Substitutions in a nanobody modelled against a BolA family protein

The target is a BolA family transcriptional regulator from Pseudomonadota; the sequence used may represent a single domain. Its binding site runs from a helix bearing asparagine, glutamine and lysine, through a loop with phenylalanine, glycine, proline and histidine, into a β-strand. All structures and binding effects described here come from computer prediction, not from experiments at the bench.

Target sequence: MSARSDEIHHLLMQAFNPSALQVEDESWKHAGHTGAKESGGGHFVVHITAAKFSGKSRIACHRMVNQTLKDKFGPMIHALSIHTKAL

Starting nanobody (VHH) sequence: DVQLQESGGGLVQAGGSLRLSCAASGSLLDFLVVGWWRQAPGKEREFVARIFDGVDTLLADSVKGRFTISIDSAENTLALQMNRLKPEDTAVYYCFAYSEGAYWGQGTQVTVSS

Structure prediction before any mutation:
């Protein structure tokens, strides 16, 4: 688990109090994509299960996650794959 | 699917100004993040500036006070106004857009001579 993954994990724990949360740094997996592999930021995958997602569309849940992490887009995050589940 | 095309690069003397533009095949306001990164020879690509959700701007410390990022919604272009340029700003500048996928432009060369 990278220091960047730990920081993302912390922010999501605080915002959602999830019953399940996994943050993976997958920058190595995307190294072959045009323009992505030499950036100072990375690619992350989030799996998150939280009560706050109940009754919300997939798009709304993704927006909630992205908004929580907004200050990390640019310096830390280039791409974020988001998988949400409600309780 | 999304195509980004930069323009406005060139050679400029230190202290000068340049304005970069990025045209997108889709509406720029539909992306969660749009911005500019740069890459100098022998270095990793580094963050310059981005707009989050159409309104929230963030600039790298090295360019604060000198660079300004904006969206012209009428022309559907992302702009980077670069003032008081330094030789250290010499790099290829890449336009970037993100929503579900990440998209990069081909880059435009900016060269700042002393």
């Amino acid at each position: 688990m990278s220091a960047r993954s730990d920081e993302i994990h912390h922010l999501l724990m605080q915002a959602f109090n999830p019953s399940a949360l996994q943050v993976e740094d997958e920058s190595w997996k995307h190294a072959g994509h045009t323009g992505a592999k030499e950036s100072g930021g990375g690619h992350f995958v989030v799996h998150i299960t939280a009560a706050k997602f109940s009754g919300k569309s997939r798009i709304a849940c993704h927006r909630m996650v992205n908004q929580t992490l907004k200050d990390k887009f640019g310096p830390m995050i280039h791409a974020l794959s988001i998988h949400t589940k409600a309780l | 699917d999304v195509q980004l095309q930069e323009s406005g690069g060139g050679l400029v003397q230190a202290g000068g100004s340049l304005r970069l533009s990025c045209a997108a095949s889709g509406s720029l306001l539909d992306f969660l993040v749009v911005g500019w990164w740069r890459q100098a020879p022998g270095k990793e690509r580094e963050f310059v500036a981005r707009i989050f959700d159409g309104v929230d701007t963030l600039l790298a410390d090295s360019v604060k006070g000198r660079f300004t990022i904006s969206i012209d919604s009428a022309e559907n272009t992302l702009a980077l106004q670069m003032n008081r340029l330094k030789p250290e700003d010499t790099a290829v500048y890449y336009c970037f857009a993100y929503s579900e996928g990440a998209y990069w432009g081909q880059g435009t060369q900016v060269t700042v001579s002393s």

Numbering is sequential along each chain, without an antibody scheme. Initially, the binder's CDR1 and CDR2 gather around target Phe73 and the helix, framework residues cover target Gly74, Pro75 and His78, and CDR3 reaches the strand at Leu80. Each round applies script-chosen substitutions to the template, the best design so far.

1. p.Arg50His/p.Phe96Val is strongly disfavored by the calculation. In the template, CDR2 Arg50 hydrogen-bonds to the backbone of target Lys70 and Phe73, and CDR3 Phe96 lies against target His78. Both replacements are shorter and may fall short of these partners, but the variant has no reliable pose to confirm this.

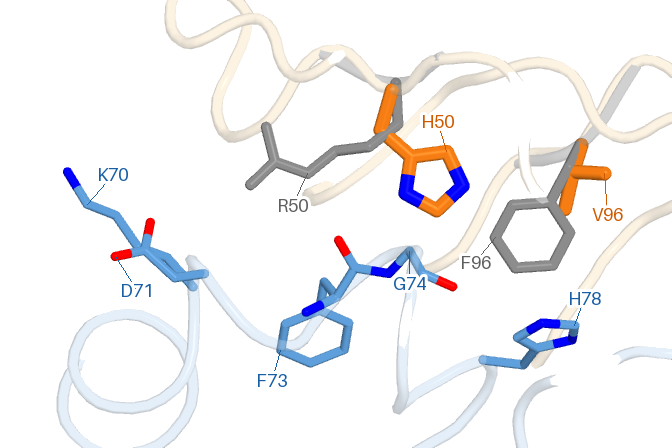
p.Arg50His/p.Phe96Val overlaid on the template pose near target Lys70, Phe73 and His78, with old side chains gray, new ones orange and target residues blue. Throughout, dashed lines are the polar contacts of just the one model drawn; the description keeps to bonds found in a majority of the models.

2. p.Asp30Ser/p.Tyr98Gly comes out ahead in the prediction and becomes the template. CDR1 position 30 makes no consistent target contact in either form. CDR3 Tyr98 rested on target Phe73, Ala79 and Leu80 and hydrogen-bonded to the Leu80 backbone, whereas glycine only grazes His78. Binder Ser99 now forms a backbone-to-backbone hydrogen bond with Leu80, binder Phe52 reaches target Asn66, and binder Asp56 no longer sits near the like charge of target Asp71. Glycine may let CDR3 settle against the strand, although neither substitution is tested alone.

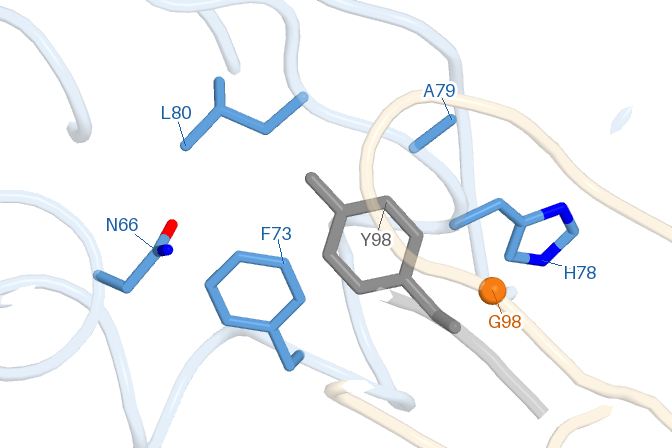
p.Tyr98Gly with target Phe73, His78, Ala79 and Leu80.

3. With p.Leu32Ser/p.Ser99Arg, predicted binding is much weaker. CDR1 Leu32 touched target Asn66 and Phe73; the small, polar serine retains only Phe73. Binder Arg99 keeps the main-chain bond to target Leu80, but framework Trp37 loses its Gly74 contact and His78 hydrogen bond. Reduced nonpolar coverage at position 32 is a plausible contributor.

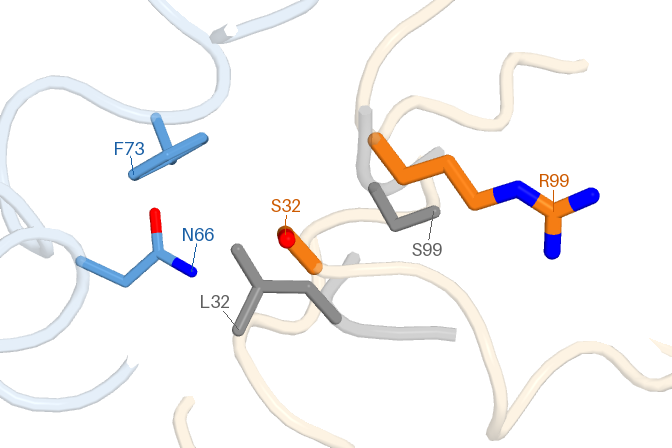
p.Leu32Ser/p.Ser99Arg with target Asn66 and Phe73.

4. p.Arg50Ser/p.Phe96Trp underperforms badly in silico, and its placement is uncertain. Serine lacks the reach with which binder Arg50 bonds to the target backbone, while tryptophan may crowd the space beside target His78.

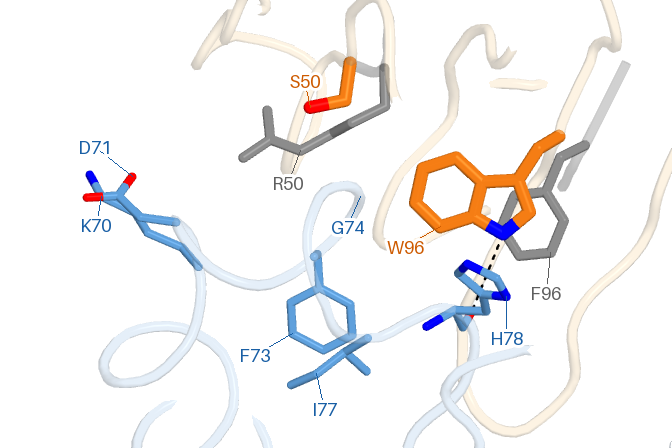
p.Arg50Ser/p.Phe96Trp with target Lys70, Phe73 and His78.

5. p.Arg50Ser/p.Asp56Gln falls far behind in the prediction. Binder Ser50 merely brushes target Phe73 and Gly74, without arginine's backbone bonds. In CDR2, Gln56 still lies against target Lys70 but trades aspartate's salt bridge to it for a hydrogen bond to Asp71. That neutral bond apparently cannot replace what the charged side chains supplied.

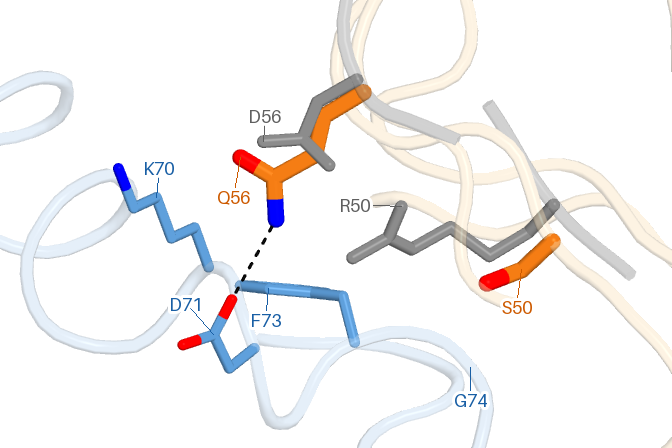
p.Arg50Ser/p.Asp56Gln with target Lys70, Asp71 and Phe73.

6. The calculation strongly disfavors p.Leu32Asn/p.Phe52Tyr and finds no dependable pose. Binder Phe52 normally spans target Asn66, Gln67, Lys70 and Phe73, beside binder Leu32. Both substitutions add polar groups to this patch, where they may be costly to bury.

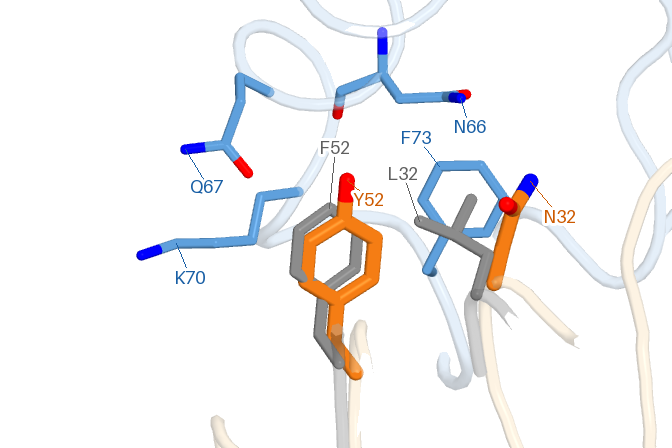
p.Leu32Asn/p.Phe52Tyr with target Asn66, Gln67, Lys70 and Phe73.

7. Predicted binding is far weaker for p.Leu58Arg/p.Phe96Arg. The arginine replacing CDR2 Leu58 stays on target Pro75 and adds a hydrogen bond to the Asp71 backbone. Binder Arg96 likewise stays on target His78 and bonds to its backbone. However, binder Leu32 leaves target Phe73 and framework Trp104 leaves His78, suggesting that the new bonds do not repay the disturbed nonpolar packing.

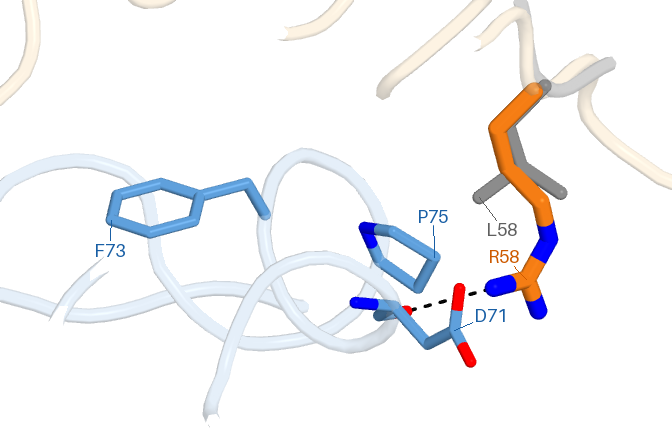
p.Leu58Arg with target Asp71, Phe73 and Pro75.

8. p.Leu32Ile/p.Val33Leu outperforms the template in silico and replaces it. Binder Ile32 preserves leucine's contacts with target Asn66 and Phe73. Next to it in CDR1, Val33 reached only Phe73, whereas the longer Leu33 also covers target Gly74 and His78. Framework Arg45 gains target Gly35 as framework Glu44 releases Ser39. Fuller nonpolar coverage of the target loop is a likely explanation, though the substitutions are not separated here.

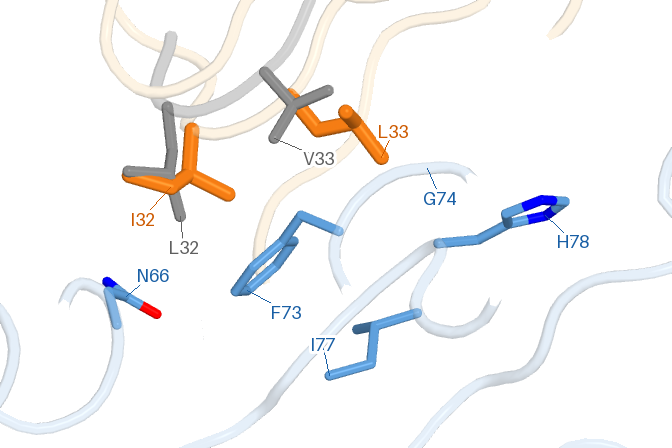
p.Leu32Ile/p.Val33Leu with target Asn66, Phe73, Gly74 and His78.

9. p.Ile32Tyr/p.Phe52Asn comes out far behind in the prediction, with no trustworthy pose. Tyrosine may be too bulky for the place of binder Ile32 beside target Asn66 and Phe73, and asparagine removes the ring that lay along the target helix.

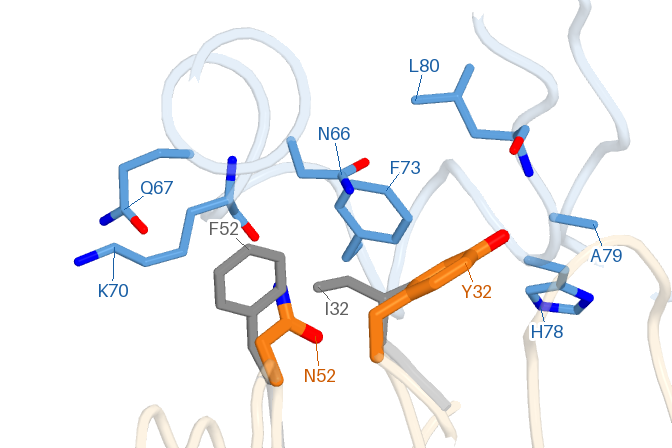
p.Ile32Tyr/p.Phe52Asn overlaid on the template pose near target Asn66, Gln67, Lys70 and Phe73.

10. p.Ile32Asn/p.Gly101Ser is heavily disfavored by the calculation. Binder Asn32 loses target Phe73 and hardly meets Asn66, and binder Phe52 slips off target Gln67. CDR3 position 101 only skims target Ala79 before and after. The contacts therefore point to position 32, where a polar amide seems a poor partner for the Phe73 ring.

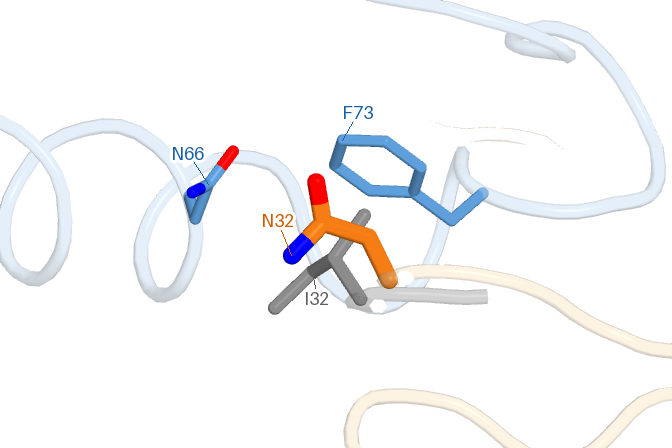
p.Ile32Asn with target Asn66 and Phe73.

11. For p.Arg50Asn/p.Ala102Tyr, predicted binding is much weaker and the pose is unresolved. Asparagine can donate hydrogen bonds but is probably too short to reproduce those of binder Arg50. Tyrosine also adds bulk where CDR3 Ala102 lightly touched target His43 and Ala79.

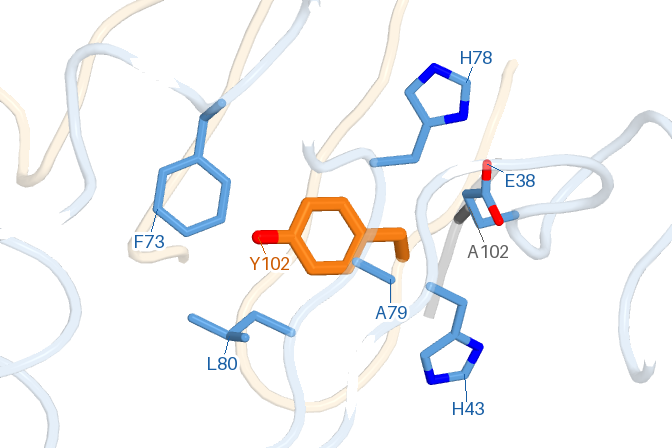
p.Ala102Tyr with target His43, His78 and Ala79.

12. p.Ile32Leu/p.Leu33Phe performs about level with the template in silico and is not retained. Binder Leu32 makes the same contacts as isoleucine, and Phe33 keeps target Phe73 and His78 while giving up Gly74. Binder Phe52 loses target Gln67, and binder Glu44 gains a hydrogen bond to target Ser39. These positions appear to accept some variation in hydrophobic shape.

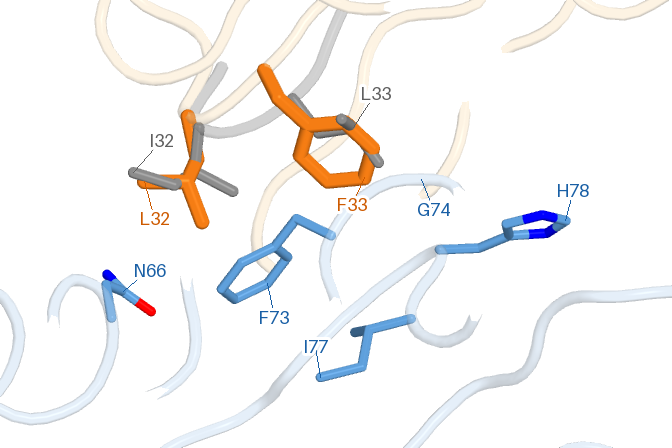
p.Ile32Leu/p.Leu33Phe with target Asn66, Phe73, Gly74 and His78.

13. p.Leu33Ser/p.Phe52Tyr underperforms by a wide margin in silico. Binder Ser33 holds only target Phe73, and framework Trp37 also loses Gly74. Binder Tyr52 adds hydrogen bonds to the backbone of target Asn66 and Gln67, but no longer packs against Gln67. These bonds seem not to offset the thinner coverage of the loop, and the hydroxyl may carry its own cost.

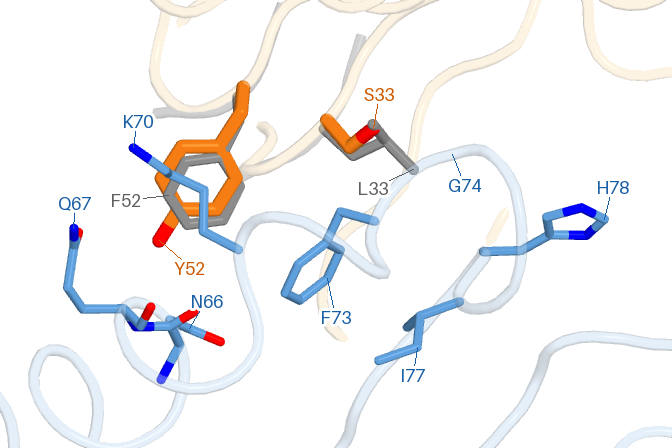
p.Leu33Ser/p.Phe52Tyr with target Asn66, Gln67, Phe73, Gly74 and His78.

14. The prediction places p.Arg50Phe/p.Glu100Ser far behind, without a credible pose. A phenyl ring cannot donate the hydrogen bonds that binder Arg50 makes. CDR3 Glu100 had only marginal contact with target Arg58 and the strand, so position 50 is the likelier cause.

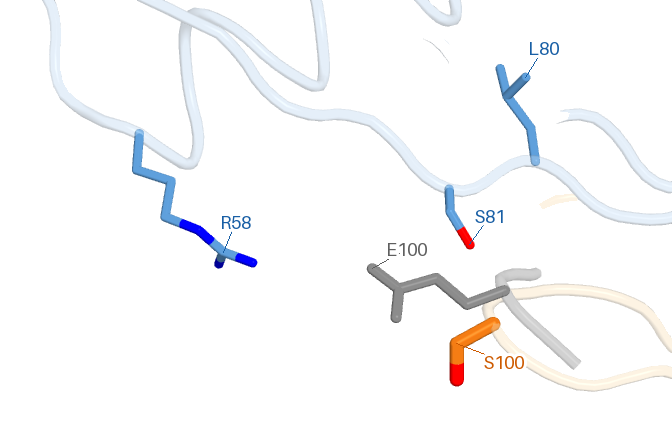
p.Glu100Ser overlaid on the template pose near target Arg58, Leu80 and Ser81.

15. p.Phe52Tyr/p.Phe96Lys is strongly disfavored by the calculation, which again cannot place the binder reliably. The substitutions put a hydroxyl against the target helix and a charge beside target His78. Either could disrupt the packing that the binder's phenylalanines provided.

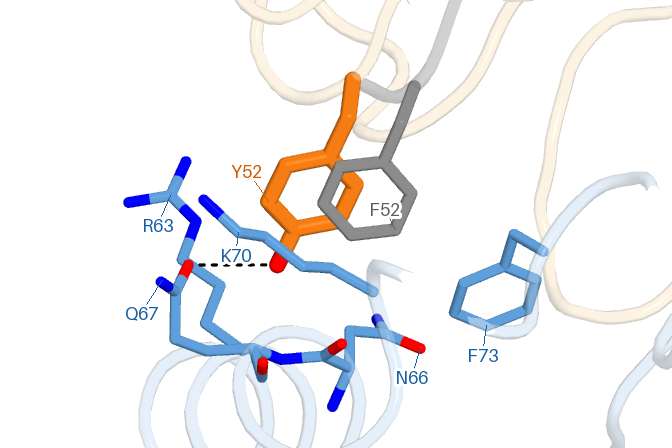
p.Phe52Tyr with target Asn66, Gln67, Lys70 and Phe73.

16. With p.Leu33Met/p.Ala102Gln, predicted binding is essentially unchanged, and the template stays. Binder Met33 covers target Phe73, Gly74 and His78 as leucine did, consistent with its similar size and nonpolar character. Binder Gln102 settles against target His78 and Ala79, while binder Arg45 loses target Gly35, for no evident net gain.

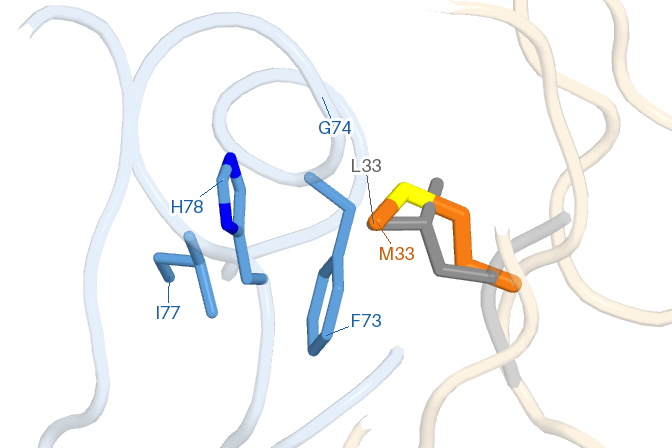
p.Leu33Met with target Phe73, Gly74 and His78.

17. p.Leu33Val/p.Phe96Tyr comes out behind in the prediction. Restoring valine shrinks the footprint of binder position 33 to target Phe73. Binder Tyr96 only brushes target Gly74 and His78, where phenylalanine sat firmly on His78. Binder Ala102 gains contact with that histidine, but looser packing at both substituted positions probably outweighs this.

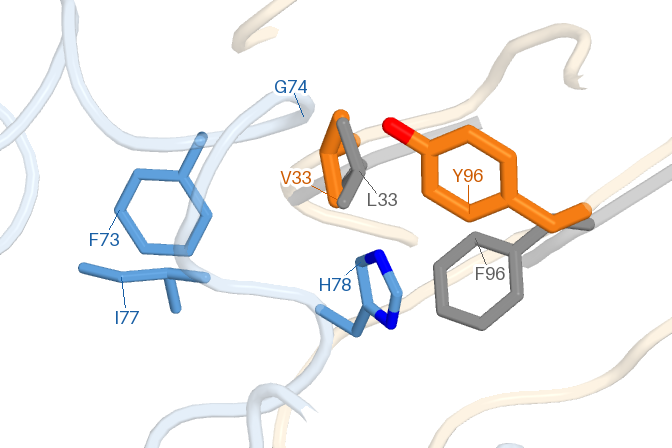
p.Leu33Val/p.Phe96Tyr with target Phe73, Gly74 and His78.

18. p.Leu33Arg/p.Phe52His gives much weaker predicted binding and no well-defined pose. Arginine brings a charge to where binder Leu33 covered target Phe73, Gly74 and His78, and histidine offers the helix a smaller, more polar ring. Both plausibly erode nonpolar packing around Phe73.

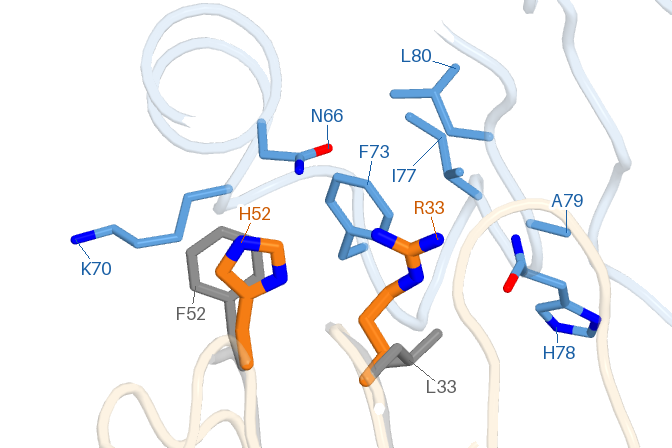
p.Leu33Arg/p.Phe52His overlaid on the template pose near target Asn66, Lys70, Phe73 and His78.

19. p.Leu33Tyr/p.Leu58Val greatly underperforms in silico, with no convincing pose. Since phenylalanine was tolerated at binder position 33 in round 12, tyrosine's hydroxyl may be the difficulty. Alternatively, valine may be too short to cover target Pro75 as binder Leu58 did; the result cannot distinguish these.

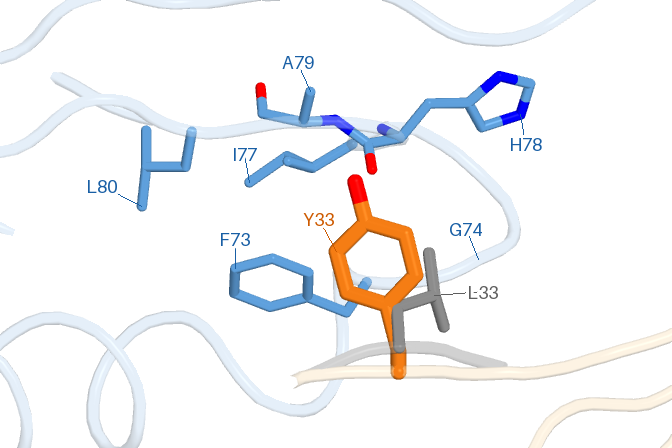
p.Leu33Tyr overlaid on the template pose near target Phe73, Gly74 and His78.

The best design is the template from round 8, carrying p.Asp30Ser/p.Leu32Ile/p.Val33Leu/p.Tyr98Gly. Its predicted binding is much stronger than that of the starting nanobody, and its interface is modelled with moderate confidence.

Final sequence: DVQLQESGGGLVQAGGSLRLSCAASGSLLSFILVGWWRQAPGKEREFVARIFDGVDTLLADSVKGRFTISIDSAENTLALQMNRLKPEDTAVYYCFAGSEGAYWGQGTQVTVSS

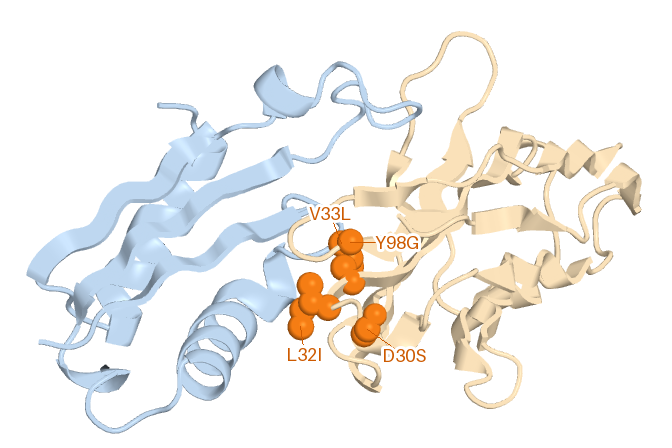
The final complex, with the target pale blue, the binder pale orange and side chains that differ from the start shown as orange spheres.

The predictions favor a binder that surrounds target Phe73, Gly74, Pro75 and His78 with nonpolar side chains. This means isoleucine or leucine at binder position 32, leucine, methionine or phenylalanine at 33, and phenylalanine at 52 and 96, supported by Leu58 and framework Trp37, Phe47 and Trp104. The favored polar anchors are binder Arg50 on the backbone of target Lys70 and Phe73, Asp56 paired with target Lys70, and the main chain of binder residue 99 on target Leu80, a bond that appears alongside Gly98.

The calculations argue against replacing Arg50, placing polar or charged side chains at 32 or 33, or altering Phe52 or Phe96, even to tyrosine. Because substitutions were always paired, these preferences are inferred from recurring patterns. Across those patterns, added hydrogen bonds do not make up for lost packing around target Phe73 and His78 in the predictions.